Engineer: How does the starting antibody Fv sit on its target, a KaiC-like domain-containing protein from Halobacteriales?

Target: MSGLSAALDGESSVLVLSPSMSSETDEACVGMLTDSPPAEENVLWVTFTRSPDACIQDWLAHANGRPANLRFISVGETVRSVATSAPMQETSTDAVVDTLSNPGDLTGLGIKISEVLQQWHGNGNRTVACFHSLTALLQYSDVQTVYKFLHVLTGRFTTADVTAHFHLDPEAHDSQTINTLKTLFDAVAEFDGNEWNVKTR

Starting design: VH: EVKLDETGGGLVQPGRPMKLSCVASGFDFSKTLMNWVRQSPEKGLEWVAQIKIEAFDYETYYSDSVKGRFTISRDDSKSSVYLQMNNLRVEDMGIYYCTGKHRKGDYWGQGTSVTVSS VL: DVVMTQTPLSLPVSLGDQASISCRSSQSVVTREGEILLRWYLQKPGQSPKVLIYKASKRMSGVPDRFSGSGSGTDFTLKISRVEAEDLGVYFCSQSVKYPYTFGGGTKLEIK

Modelled complex:
């Protein structure tokens, strides 16, 4: 178990503060999704700018084995239509891609997430999730709207026994926004250029 | 060490109500979907109702044969699930099991007998 | 409703025999992700059903490896490679992919 995964053990929702384009972030992201054997996990990606194919490449680069279930919710007006569904092959477990074309439709996003969680609840696997990214979401909805959405979502993850992390680029937002969002999470993980620093609440 | 204890069964006349209770221990009740399943010689095992957890707004689902007459509910603080059965019919007779599903768990109680007879 | 049909209804065996029980569903019991939401239960006399196999082929903890489940789509089989006295009882299959959840009519495994 890596030092970051160990420091976050037992936390339901984690805010990850890191630059958007960092190999350390990609490795940490997959590390947080694979704290259990992949064959015993349900993995949910909620993505705004990254294609399912890109997420699968990150997984293949950093994980040992394929998840039992893999689901994407691709959000955005310009979701990449050439690969709107990742090729679901090479394993007994196929990725499923759901789309939400309106990134401002947080009610619709919440419903899609809840439907996935309900389908998986009690299926024998641990559920883990990555939300990539809050920075992208904030381009479409104001901080107050995003705060209310996240308050409901993180509460649901806790009661549904889901471990989730949420990406935010701290250089893209003012300190007031970052501090407001921090209040919603059980832990904050920040990369300082050398190592990950974890603060729990 | 998982335990589900159903109570409240017995003899009841057609058209009358009855309330079943189930008290759970040995697992995380508040994160477990709860069901009632009944068994009769004539129809075998029949799923009756389900109540979801707080994360899913405690949504409820019913088989068509009981919809509108039966109400499932839960009290997470008491680790209990209930089945209010109104307007009972002879075809509702059987052994009623309280069941739960959580991750790999599939928990069943020992059942409580419901006899509907005039 | 998804109708679950088991055959045979009664399966007399001698101890040590292989047993095979069939379950067929009227509709697919496979999720969009390819998970098979089919369970096998054993109900011993005077007891409630206990799950043996989930996801069509995965044994619950403590279930001997002489039990195996297989199948896909709508056709499923439970096999017991060497029947022991503790295996006697009524076996049920069930699906939980669509409401209402439904059970097979049962297969009684008995000595004869």

Analyst: Every structure and binding outcome here is a computer prediction, not a measurement. Numbering runs sequentially along each chain; binder residues are marked heavy or light, and the rest are the target's.

Heavy L33, I53 and F56 gather around H121 at the end of a target helix, while heavy K31 forms a salt bridge with D161. Heavy R103 hydrogen-bonds backbone to backbone with G124 in the following loop. Light R32, E33 and E35 lie across the strands carrying N69, R71 and V96.

Engineer: One step combines heavy K31S, I53F, A55P and F56L. K31 pairs with D161, I53 touches H121, A55's backbone bonds to R156, and F56 lies against L117, Q118, H121 and A160. What happens?

Analyst: Predicted binding is much weaker, with no reliable pose. Losing a charge, constraining the CDR-H2 backbone and reshaping its hydrophobic contacts could each contribute.

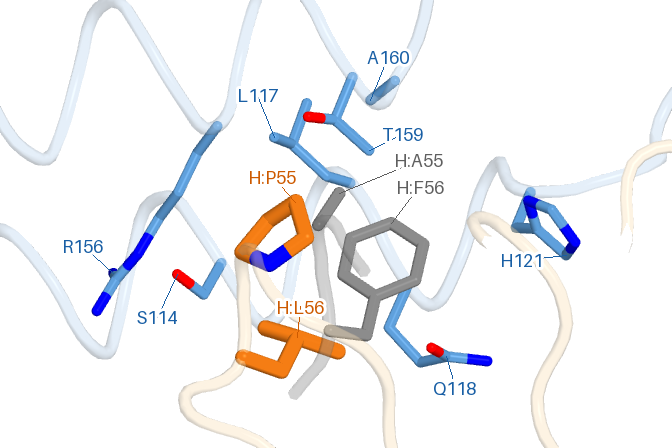
Heavy F56L and A55P near L117, H121 and R156, with old side chains gray, new ones orange and target residues blue. These views use one predicted model apiece and draw its polar contacts as dashes; the text follows the consensus of the predictions, so the two can differ.

Engineer: What about heavy K52L with light L37Q? Heavy K52 hydrogen-bonds to Q118, and light L37 has no consistent partner.

Analyst: The pair comes out ahead in the prediction and becomes the parent sequence. Heavy L52 rests against Q118, which now hydrogen-bonds to heavy Y61. Light Q37 bonds to the backbone of N123, as light K55 stops doing so, and heavy H102 gains a bond to D161. An amide plausibly suits that polar loop better than leucine, though the swaps share the credit.

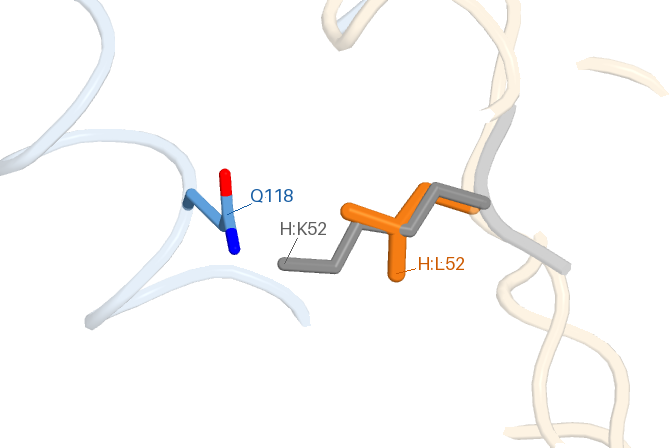
Heavy K52L beside Q118.

Engineer: Take heavy I53F, F56Y and R103N with light E35Q. Heavy I53 and F56 flank H121, heavy R103 contacts G124, R126 and D161, and light E35 bonds to N69 and N125.

Analyst: It falls far behind in the prediction, and no dependable pose emerges. Extra bulk may crowd H121, but two charges also vanish, so the cause stays open.

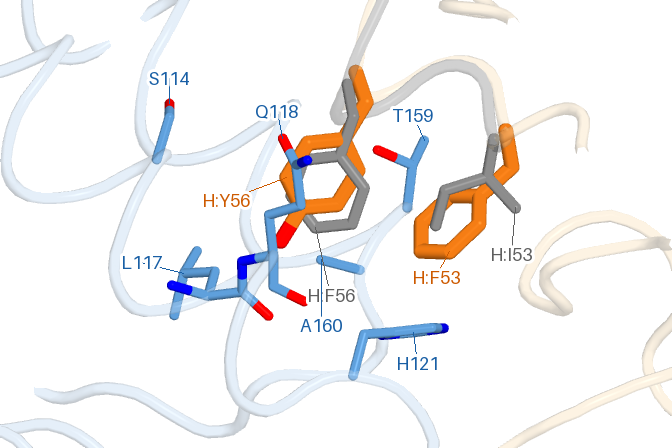
Heavy F56Y and I53F near L117, Q118 and H121, with the variant overlaid on the earlier pose.

Engineer: And light E33N with light Q37Y? E33 pairs with R71, bonds to W120 and touches N69 and V96; Q37 holds N123.

Analyst: Predicted binding is far weaker, and the placement is uncertain. Asparagine cannot form the R71 salt bridge, and tyrosine may be too large beside N123.

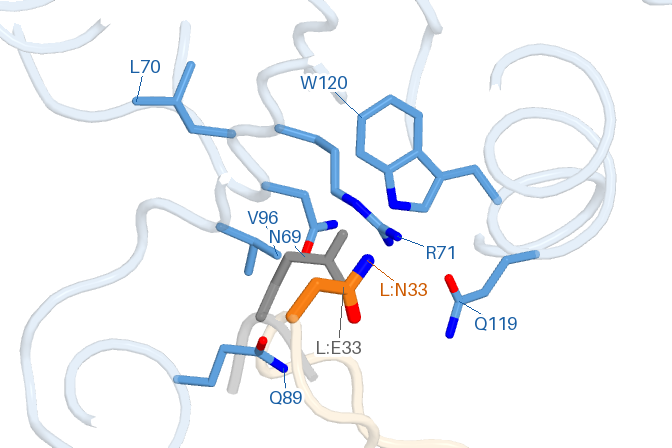
Light E33N among N69, R71, V96 and W120.

Engineer: Suppose heavy L33Q joins light R32Q. The leucine touches H121; the arginine lies on V96 and pairs with D98, close to the positive R71.

Analyst: That comes out well behind in the prediction. The glutamines still touch H121 and V96, but the D98 salt bridge is gone. A polar group may suit the histidine ring less than leucine does, yet the contacts hardly explain so large a drop.

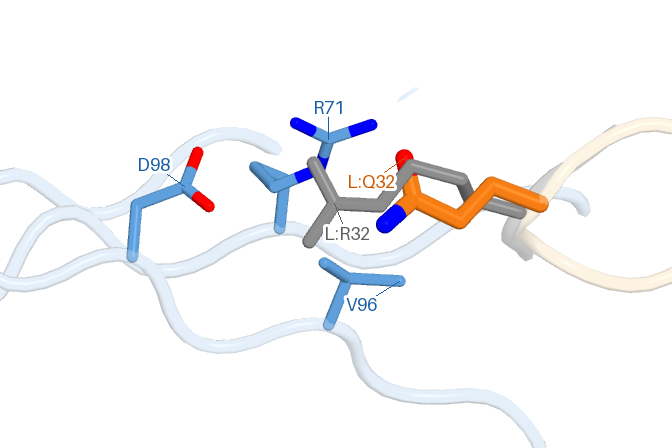
Light R32Q near R71, V96 and D98.

Engineer: How do heavy L33S, E54F and H102L fare with light E33D? Heavy L33 touches H121, heavy E54 grazes T159, heavy H102 bonds to D161, and light E33 engages N69, R71, V96 and W120.

Analyst: Predicted binding is weaker. Heavy F54 settles on T159, and light D33 keeps the R71 and W120 bonds while losing V96. Heavy S33 scarcely reaches H121, heavy I53 leaves it, and heavy L102 and R103 make no bond to D161. Thinner coverage of H121 and D161 probably outweighs the gains.

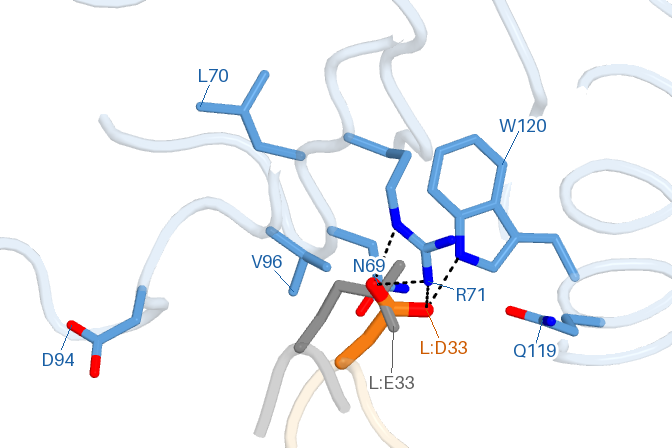
Light E33D near R71, V96 and W120.

Engineer: Consider heavy S30I, K31Y, L52F and F56D. S30 has no regular contact, K31 holds H121 and D161, L52 touches Q118, and F56 covers the patch around L117.

Analyst: The prediction puts it far behind, without a trustworthy pose. Aspartate would be costly to bury against L117 and A160, and tyrosine removes a charged partner for D161, though neither effect is isolated.

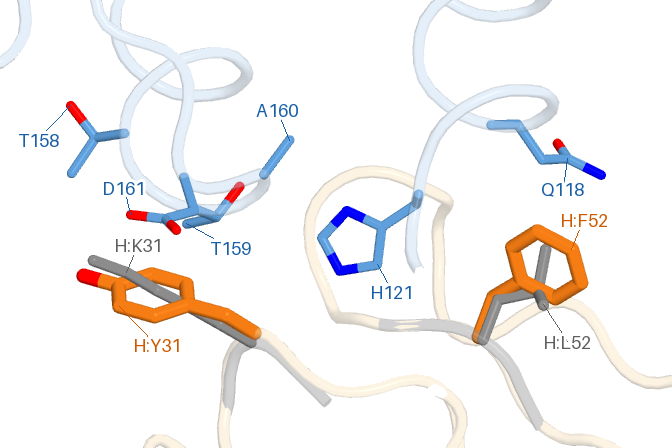
Heavy K31Y and L52F near Q118, H121 and D161, with the variant overlaid on the earlier pose.

Engineer: What of heavy L52S and I53L, whose current side chains rest on Q118 and H121 respectively?

Analyst: They come out behind in the prediction. Heavy L53 still meets H121, but heavy S52 only brushes Q118. Serine is probably too small to cover it, and the altered branching at 53 may also matter.

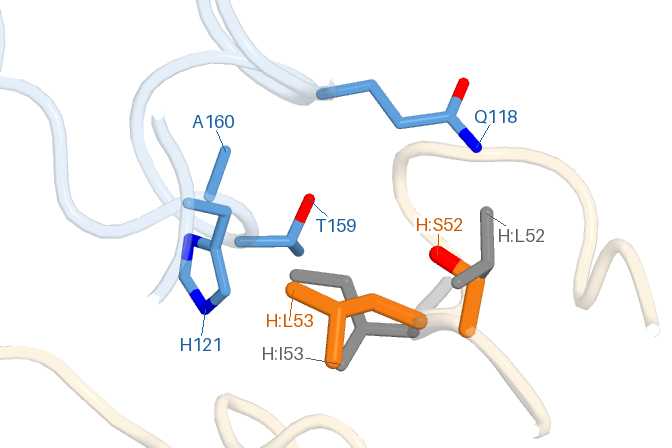
Heavy I53L and L52S beside Q118 and H121.

Engineer: Heavy K31 and R103 both pair with D161, and R103 also contacts G124 and R126. What follows from K31N with R103H?

Analyst: Predicted binding is much weaker, and the pose moves. Heavy N31 keeps its backbone bond to H121, while heavy H103 bonds to G122 instead of G124. Both salt bridges disappear, as do the links from heavy H102 to D161, heavy Y61 to Q118 and heavy K104 to E40. Stripping D161 of these partners likely removes an anchor.

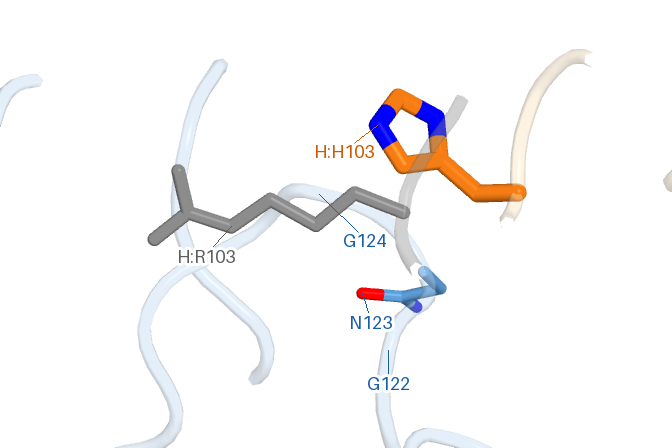
Heavy R103H near G122, N123 and G124, with the old binder overlaid on the new pose.

Engineer: And heavy R103Y with light R32G? The heavy arginine contacts G124, R126 and D161, and the light one V96 and D98.

Analyst: Here predicted binding is weaker. Heavy Y103 lies against N123 and G124 without the backbone bond, and light G32 hardly meets V96. Heavy H102, Y61 and K104 lose their polar links too. A new salt bridge from heavy D57 to R156 apparently cannot compensate.

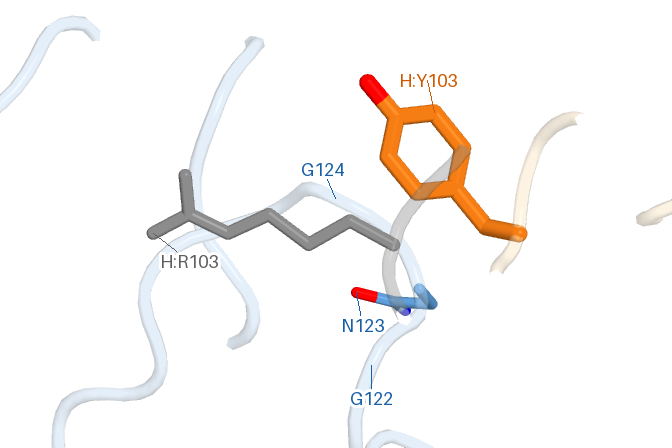
Heavy R103Y near G122, N123 and G124, with the old binder overlaid on the new pose.

Engineer: Another step pairs light R32Q with light K55R. R32 sits by R71, V96 and D98, while K55 bonds to N125.

Analyst: It lands far behind in the prediction. Light Q32 bonds to R71 but leaves V96 and D98. Light R55 keeps N125 and takes up the N123 backbone, which light Q37 releases. The larger arginine may displace that glutamine, although the glutamine at light 32 could also be responsible.

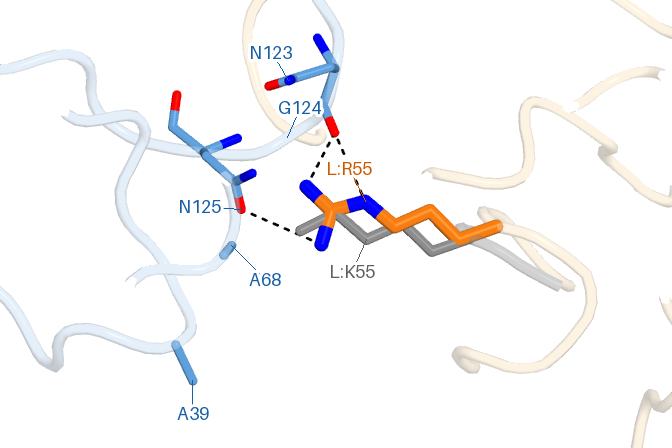
Light K55R near N123, G124 and N125.

Engineer: What about heavy E59F with light T31S, E33W and R39S? Heavy E59 grazes Q118 and light T31 grazes N69; light E33 holds R71 and W120, and light R39 bonds to G122's backbone.

Analyst: Predicted binding is far weaker, with no convincing placement. Tryptophan puts a large neutral ring where an acid meets R71, and serine is probably too short to reach G122. Either could be damaging.

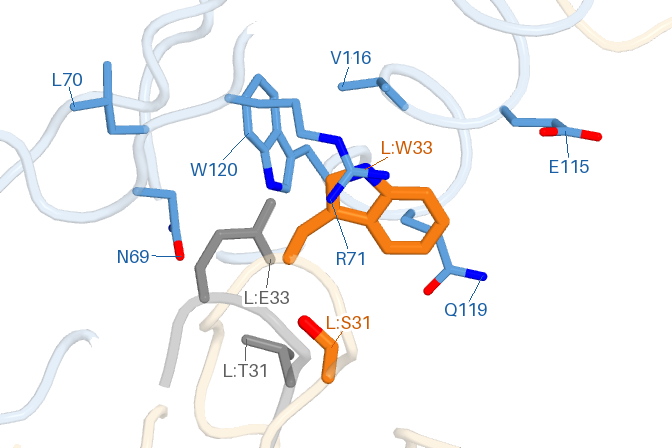
Light E33W and T31S near N69, R71 and W120.

Engineer: Take heavy R103Y and G105E with light R32D and S96N. Both arginines have salt bridges, to D161 and D98 respectively, and sit near target arginines, R126 and R71. The glycine and serine make no lasting contact.

Analyst: Predicted binding is stronger, and this becomes the parent sequence. Heavy Y103 keeps the G124 backbone bond this time and lies along G124, N125 and R126. Light D32 lightly touches R71, V96 and Q119, and light T31 gains a bond to N69, though heavy K104 loses E40. Heavy E105 and light N96 stay off the target. Relief of like-charge repulsion is a plausible reason, but the same tyrosine falls behind alongside light G32, so its companions matter.

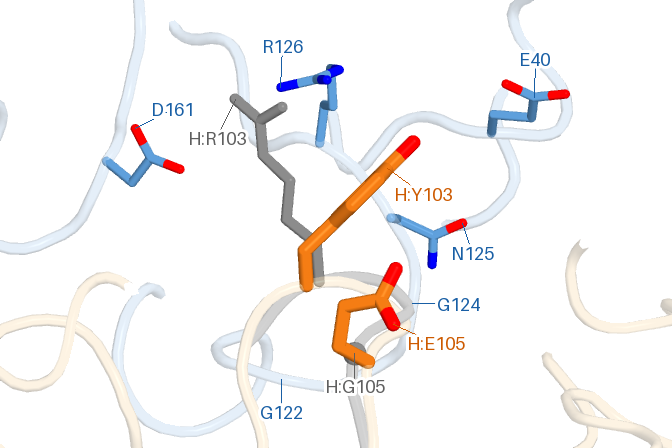
Heavy R103Y and G105E near G124, N125, R126 and D161.

Engineer: How about heavy D28T and H102R? D28 has no steady partner, and H102 hydrogen-bonds to D161.

Analyst: Predicted binding is about the same, so the parent sequence stays. Heavy R102 forms a salt bridge with D161, while heavy T28 remains off the target. Trading one polar contact for another may bring little net gain.

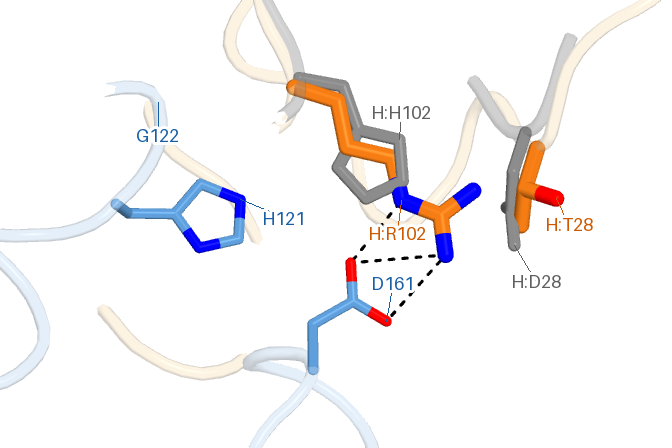
Heavy H102R and D28T, with H121, G122 and D161.

Engineer: And heavy D28T and H102R together with heavy T32S and light K58T? Of the old residues, only heavy H102 has a regular contact, with D161.

Analyst: This set comes out ahead in the prediction and is the new parent sequence. Heavy R102 again pairs with D161, and heavy K31 gains a bond to T158's backbone. Comparison with the previous step points to heavy T32S, light K58T or both. Neither holds the target, so the effect is presumably indirect, perhaps through the seating of neighbouring heavy K31.

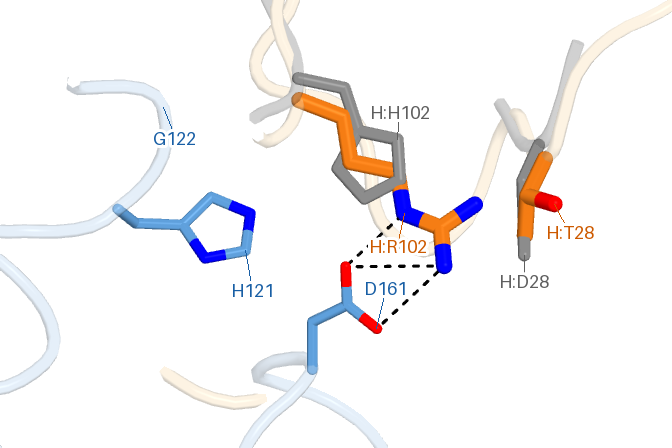
Heavy H102R and D28T near H121, G122 and D161.

Engineer: What about heavy L52F and Y103R with light G34S and Q37K? Heavy L52 touches Q118, heavy Y103 lines G124 to R126, light G34 grazes S92 and T93, and light Q37 bonds to N123.

Analyst: Predicted binding is much weaker. Heavy F52 still touches Q118, and heavy R103 regains D161 but sits near the positive R126 again. Light S34 has no stable contact, light K37 loses the N123 bond, and heavy L33 leaves H121. Repulsion and a disturbed grip on the loop probably combine.

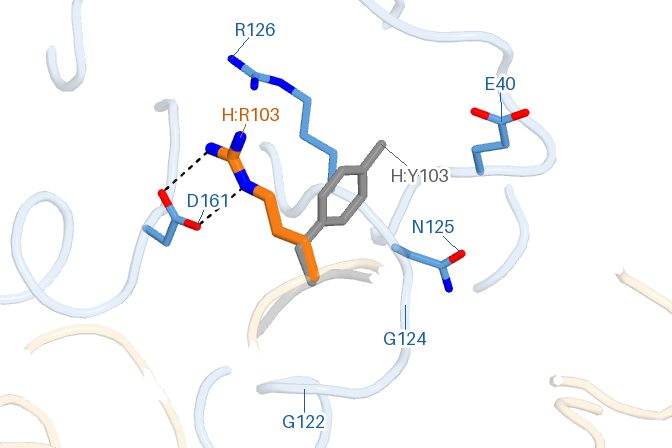
Heavy Y103R near G124, R126 and D161.

Engineer: Which design is best overall, and what does this target want?

Analyst: The best carries heavy D28T, T32S, K52L, H102R, Y in place of R103, and G105E, plus light R32D, L37Q, K58T and S96N. Its predicted binding is far stronger than the start's, with a confidently modelled interface in which light D32 pairs with R71.

Best design: VH: EVKLDETGGGLVQPGRPMKLSCVASGFTFSKSLMNWVRQSPEKGLEWVAQILIEAFDYETYYSDSVKGRFTISRDDSKSSVYLQMNNLRVEDMGIYYCTGKRYKEDYWGQGTSVTVSS VL: DVVMTQTPLSLPVSLGDQASISCRSSQSVVTDEGEIQLRWYLQKPGQSPKVLIYKASTRMSGVPDRFSGSGSGTDFTLKISRVEAEDLGVYFCSQNVKYPYTFGGGTKLEIK

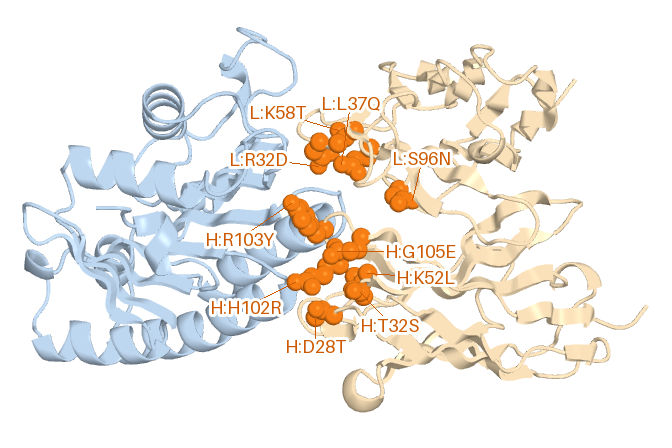
The whole final complex, with the target pale blue, the binder pale orange and side chains differing from the start as orange spheres.

Analyst: The predictions favor hydrophobic cover around L117, Q118 and H121, supplied by heavy L33, L52, I53 and F56. They favor positive partners for D161, here heavy K31 and R102, and acids facing R71, here light D32 and E33. The G122 to R126 stretch suits hydrogen-bonding side chains at light E35, Q37, R39 and K55, with heavy Y103 lying alongside and bonding through its backbone.

Because the swaps come in groups, these preferences are inferences. The predictions argue against shrinking or charging the hydrophobic cluster, adding rings at heavy 52 or 53, removing the acid at light 33, leaving D161 unpaired, and placing arginines beside R71 or R126.